The surface this binder covers is an exposed β-strand edge, together with the neighbouring strands and parts of two helices, on the Ras-associating domain of Caenorhabditis elegans 1-phosphatidylinositol 4,5-bisphosphate phosphodiesterase epsilon-1. The binder is an 81-residue minibinder with three helices and a short C-terminal strand. All structures and changes in binding here come from computation, not experiment.

The target sequence is: QIFVLRITGAFADETAITVHSESGSTVKTVMQQALLNAGKNADQVEEYVLIEESLPAPSGEDPIEQRVLPLNEPIMDAVACWNGSMRRFVLRKKGS

The starting binder is: QISIKELYKIAKKAGKKLLEAVKDEKKKKKFEKIINKNLKELKKLKNPKEYQKALKLFNTIANLAFDYLEYKDGASVIRLQ

This is the structural model for those sequences.
Amino acid sequence: QIFVLRITGAFADETAITVHSESGSTVKTVMQQALLNAGKNADQVEEYVLIEESLPAPSGEDPIEQRVLPLNEPIMDAVACWNGSMRRFVLRKKGS
Amino acid sequence: QISIKELYKIAKKAGKKLLEAVKDEKKKKKFEKIINKNLKELKKLKNPKEYQKALKLFNTIANLAFDYLEYKDGASVIRLQ
């Protein structure tokens, strides 16, 4: 089964979309694909973190919940834990 | 890294999934035009040096799908066959 993921990021535009096979794709693999899609070097993966975060409430008053995803976690296991809640992936350079 | 040919197949499936979800006939025709234009251009790309251009064409279709489906499902993930 094939999934397309939207990843927003540390870049000026919100363009990185990753394609991968269903099982076995780790957070690291997804990050490397996102970097390549953004025209960057996949070797730079350790300079970044992938964060899952809640979407902002329409009022903007609720805190945004964030979790830094471990590199070895299968990406679709993280998605399964969302259980239908609205979340997004953010690729962020460490220290920014 | 997947091939440009595989990017085309995935873009086509993402476009199909979007069009199946759109109920407004006027909007469906608009999206169909955008999808078909980008798929036509993507299919022409054969040279591996054009991979970044292929990704941009793919991203146009995928982002259109995400923008529309996000209102209904809140999804950062589109499941394909």

At the outset, binder Ser76, Ile78 and Leu80 pair backbone to backbone with target Arg6, Val4 and Ile2, extending the target's sheet. The binder's third helix lies alongside. Its Phe66 rests on target Val4, Leu5 and Arg6, while its Asn63 hydrogen-bonds to that arginine and its Asp67 and Glu70 form salt bridges with it. Each mutant is compared with the parent sequence, meaning the best design so far.

Under Ile10Lys, the interface is predicted to become far weaker. Ile10, in the binder's first helix, only grazes target Val4, yet with lysine there the binder cannot be placed reliably. A charge may be costly so close to a nonpolar patch, or it may upset the binder's own helix packing.

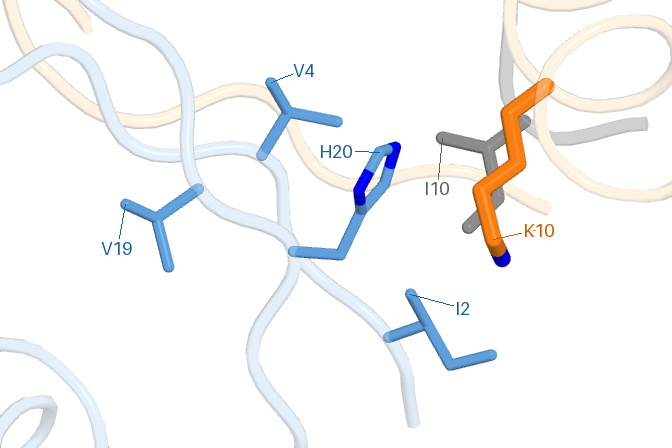
Ile10Lys near target Ile2, Val4, Val19 and His20, with the old side chain gray, the new one orange and target residues blue. These views use one predicted model apiece and draw its polar contacts as dashes; the text goes by what most predictions agree on, which may be fewer bonds.

For Asn59Phe, the computed call is weakened binding. The third-helix asparagine lies against target Ile17, whereas phenylalanine meets target Thr18 and Asn37, and binder Gln52 loses its hydrogen bond to the backbone of target Leu36. The ring probably nudges this stretch of helix out of position.

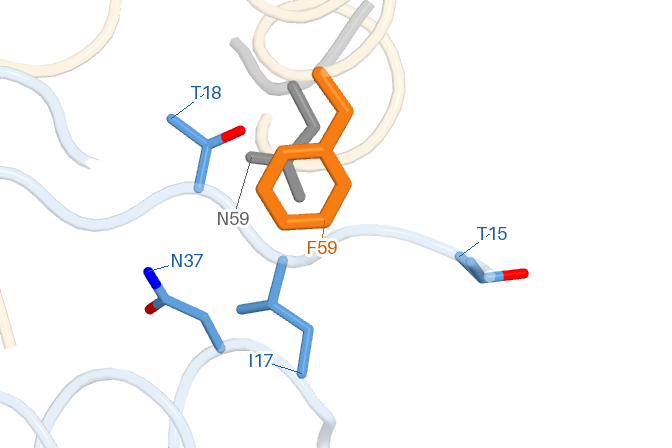
Asn59Phe with target Thr15, Ile17, Thr18 and Asn37.

Honestly, the Phe66Trp mutant looks like a long step backward in the prediction. Phenylalanine fits over target Val4, Leu5 and Arg6, but tryptophan yields no trustworthy binding arrangement. Both are aromatic, so size or shape is the likely trouble.

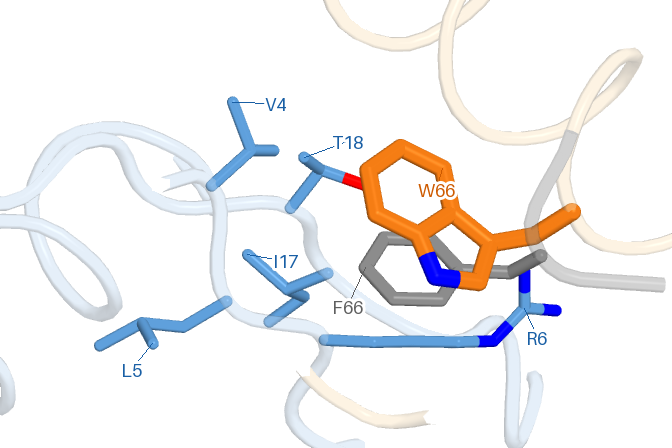
Phe66Trp with target Val4, Leu5, Arg6, Ile17 and Thr18.

With Phe58Ile, the modelled interface is neither stronger nor weaker. This third-helix ring just brushes target Val4 and Val19, and isoleucine makes no lasting contact, so there seems to be little to lose. The starting design remains the parent sequence.

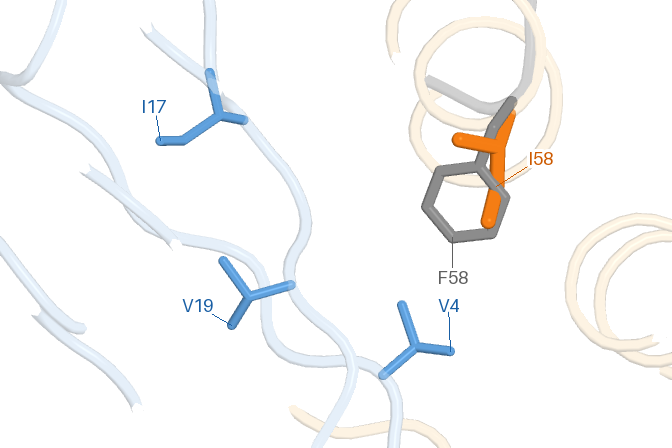
Phe58Ile beside target Val4, Ile17 and Val19.

The call on Ile78Met is improved predicted binding. Both residues make the same backbone hydrogen bond from the binder's strand to target Val4, so the contacts do not explain the gain. Perhaps the flexible, unbranched methionine settles more easily among its neighbours. Met78 joins the parent sequence.

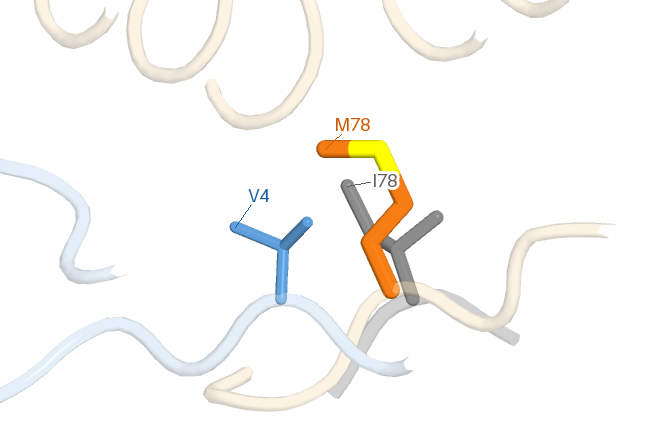
Ile78Met beside target Val4.

Arg79Met looks like a wash in the model. The arginine, on the binder's strand, leans on target Phe3, and methionine reaches target Gln1 as well. Binder Phe58 also picks up target Val19, and binder Ala62 and Phe66 pick up target Ile17. More contacts need not make a better design, and the mutation is not kept.

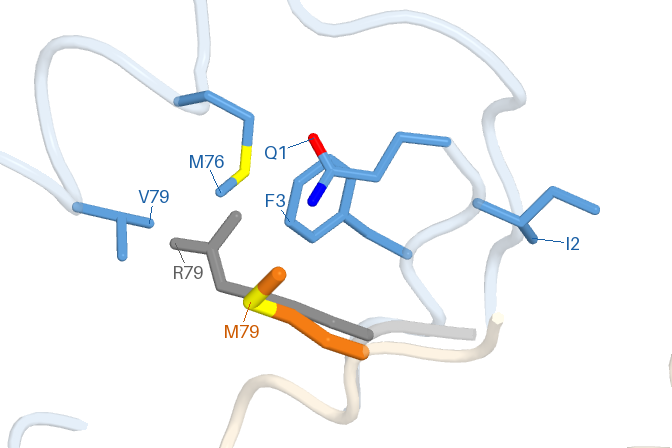
Arg79Met with target Gln1, Ile2, Phe3, Met76 and Val79.

Under Met78Tyr, the interface is expected to weaken. The backbone hydrogen bond to target Val4 survives, so again the contacts give no reason. A rigid aromatic ring may fit poorly where methionine can bend.

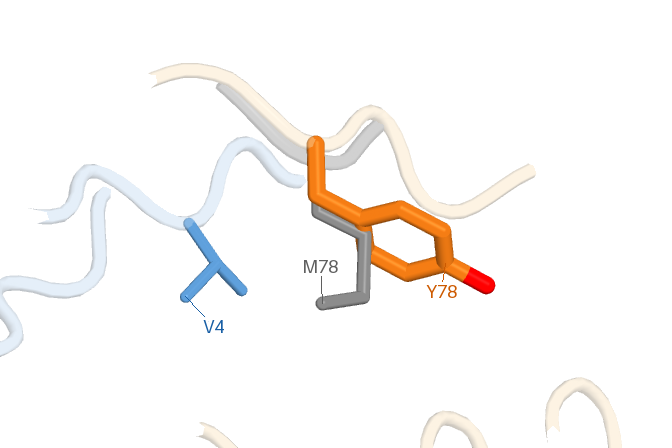
Met78Tyr beside target Val4.

For Phe58Tyr, computed binding falls below that of the parent sequence. Phe58 by now sits against target Val4 and Thr18, and tyrosine keeps only Thr18. Since isoleucine was tolerated earlier without any steady contact, the cost of accommodating the hydroxyl seems a likelier cause than the lost contact alone.

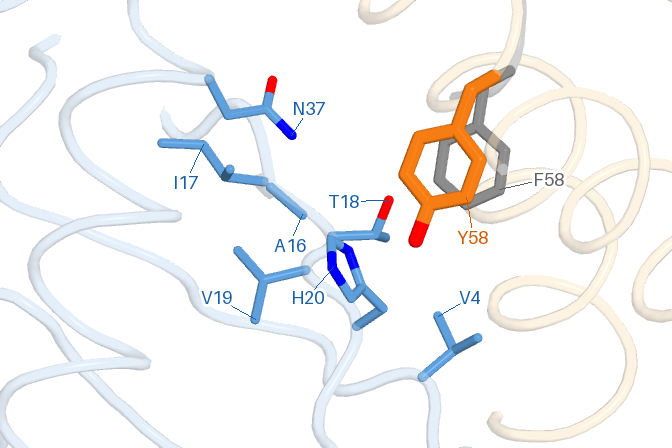
Phe58Tyr among target residues including Val4, Thr18, Val19 and His20.

The Phe66Arg mutant looks like a major setback for predicted binding. The ring's packing on target Val4, Leu5 and Arg6 gives way to a complex with no dependable geometry. Arginine presumably fills the nonpolar site badly, and it would put a positive charge beside target Arg6.

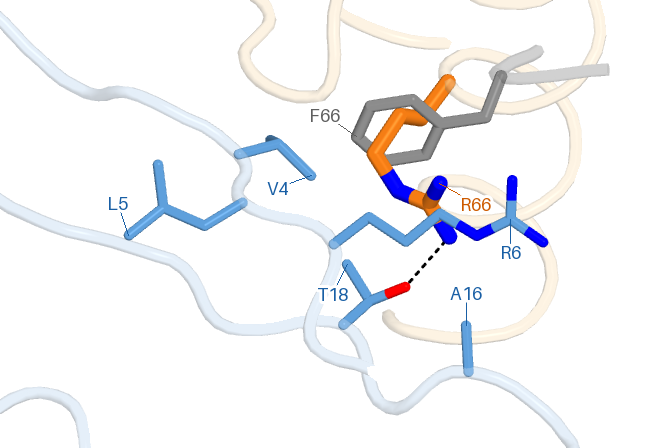
Phe66Arg with target Val4, Leu5, Arg6, Ala16 and Thr18.

With Phe66Trp, now on the Met78 parent sequence, the modelled interface again becomes far weaker. This time tryptophan does sit on target Val4, Leu5 and Arg6, but its surroundings shift. Binder Ser76 trades a hydrogen bond to the backbone of target Arg87 for one to that of Arg6, while binder Phe58 and Ala62 gain target Val19 and Ile17, respectively. The larger ring appears to fit only by distorting the interface.

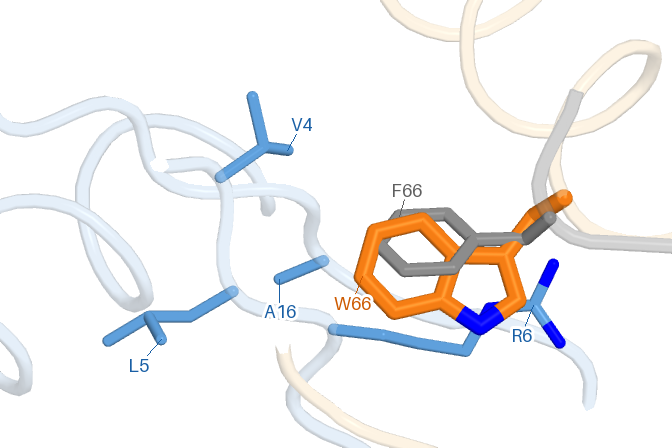
Phe66Trp with target Val4, Leu5, Arg6 and Ala16.

For Ala62Gly, the prediction is improved binding. The third-helix alanine lightly touches target Val4 and Ala16, and glycine skims Thr18. The larger changes are elsewhere: binder Ile2 and Ile10 meet target His20, and binder Tyr51 meets target Leu36, although the hydrogen bonds from binder Gln52 to target Leu36 and from binder Asn63 to target Arg6 are lost. Glycine usually costs helix stability, but removing the methyl group may let the bundle reseat on the target. Gly62 is carried forward.

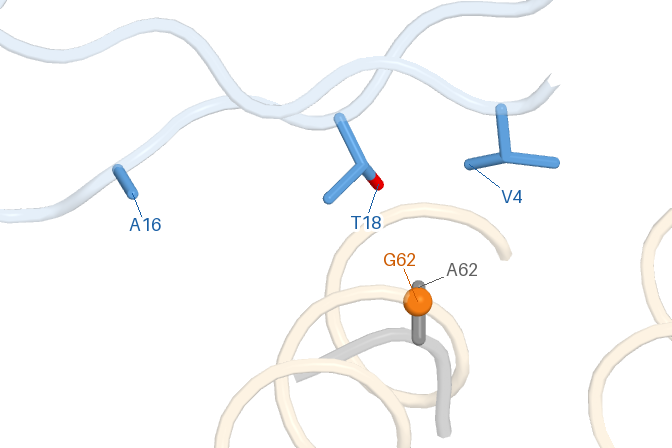
Ala62Gly with target Val4, Ala16 and Thr18.

The Ala14Val/Glu32Ala/Ser76Thr mutant looks like an improvement in the model. In the binder's first helix, Val14 reaches target Val4, where alanine had no stable contact. Position 32, in the second helix, makes no steady target contact either way. Thr76 keeps the loop serine's hydrogen bonds to the backbone of target Arg6 and Arg87, and rests on target Arg88 instead of Phe89. Added nonpolar packing is a plausible reason, but no single mutation can take the credit. All three enter the parent sequence.

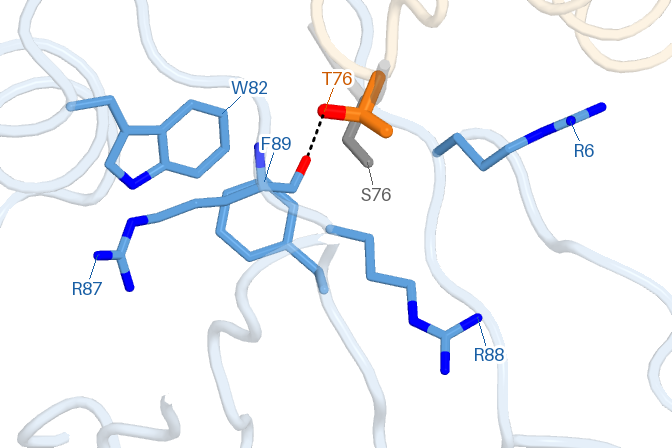
Ser76Thr with target Arg6, Trp82, Arg87, Arg88 and Phe89.

Under Arg79Val, the interface is predicted to become stronger. Valine keeps the contact with target Phe3 and adds target Gln1, while binder Tyr51 leaves target Leu36. Methionine reached the same two residues without benefit, so the gain may reflect the preference of β-branched valine for a strand, though the parent sequence has also changed since then. The valine is kept.

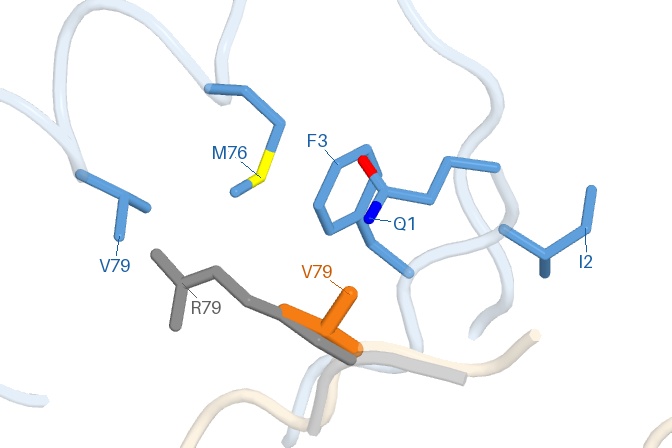
Arg79Val with target Gln1, Ile2, Phe3, Met76 and Val79.

The computed call for Gln1Ser is essentially unchanged binding. Either residue at the binder's N-terminus makes only glancing contact with target Leu36, and glutamine stays.

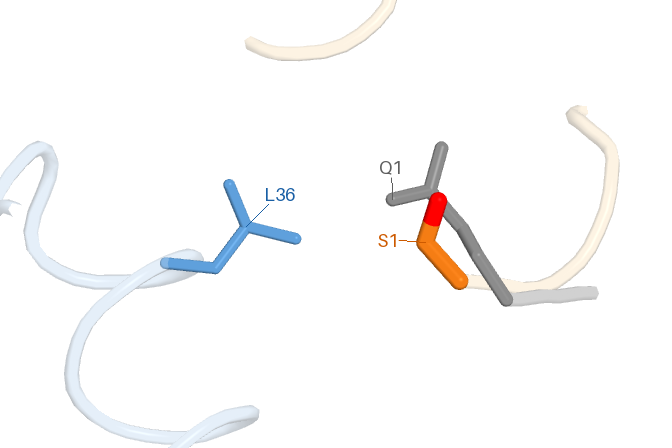
Gln1Ser near target Leu36.

Honestly, Leu42Met looks like a wash in the prediction. Neither side chain at this second-helix position engages the target consistently, and the swap is conservative. The parent sequence keeps leucine.

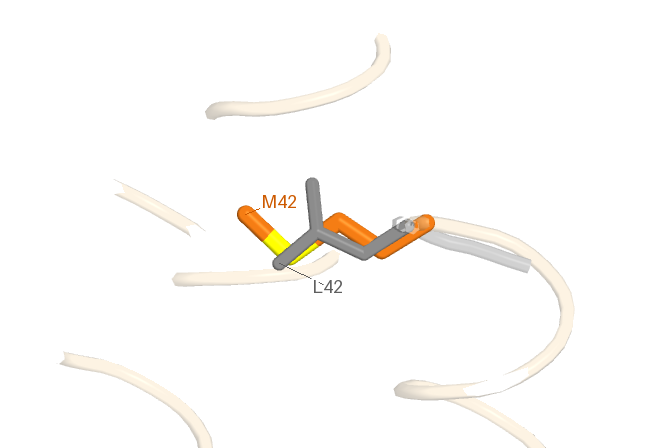
Leu42Met, with no target residue close enough to be drawn.

With Ile2Val, the interface is expected to be about as strong as before. In the binder's N-terminal loop, both side chains lie against target His20, so the extra carbon of isoleucine seems dispensable. The mutation is not adopted.

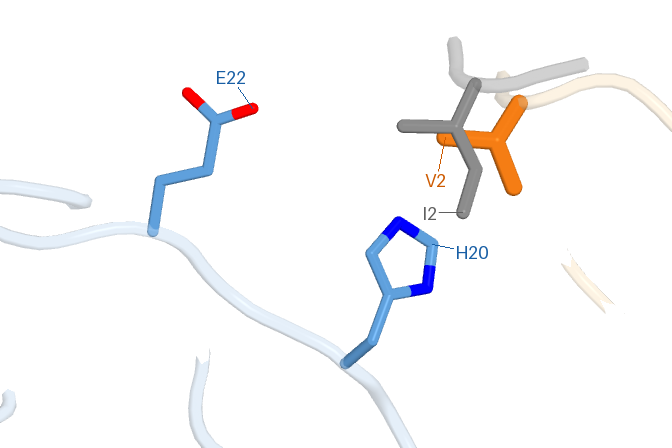
Ile2Val with target His20 and Glu22.

The best design overall carries Ala14Val/Glu32Ala/Ala62Gly/Ser76Thr/Ile78Met/Arg79Val. It is predicted to bind far better than the starting design, and its interface is modelled with confidence.

Its sequence is: QISIKELYKIAKKVGKKLLEAVKDEKKKKKFAKIINKNLKELKKLKNPKEYQKALKLFNTIGNLAFDYLEYKDGATVMVLQ

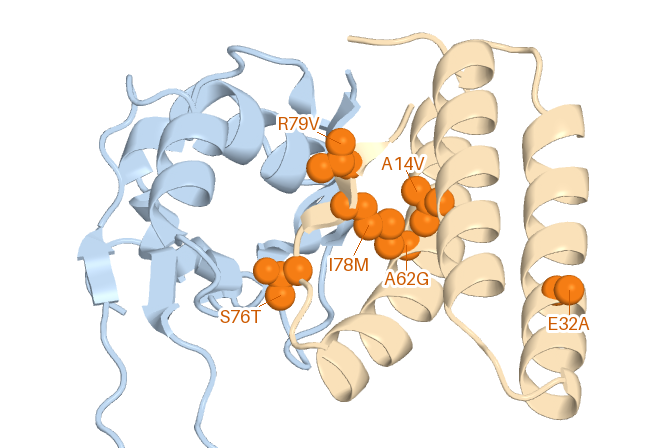
The whole final complex, with the target pale blue, the binder pale orange and the side chains that differ from the start as orange spheres.

What the predictions favor against this target is, first, a binder strand that continues its sheet, with positions 76, 78 and 80 pairing with target Arg6, Val4 and Ile2. Side chains matter even when that pairing holds: methionine is preferred to isoleucine or tyrosine at binder position 78, and valine to arginine at 79. Nonpolar residues complete the strand, with binder Val77 against target Leu5, Val79 and Trp82, and binder Leu80 against target Ile2 and Val4.

On the binder's third helix, the predictions favor phenylalanine at 66 and glycine at 62. Asn63, Asp67 and Glu70 surround target Arg6 with polar and acidic groups, and binder Gln52 and Leu55 meet the target helix at Leu36 and Asn37, though no mutant tests those five positions. Aliphatic side chains at binder positions 2, 10 and 14 cover target His20, Ile2 and Val4, with Val14 supported only in company with Ala32 and Thr76. The binder substitutions to avoid are, above all, tryptophan or arginine at 66 and lysine at 10, followed by phenylalanine at 59 and tyrosine at 58 or 78.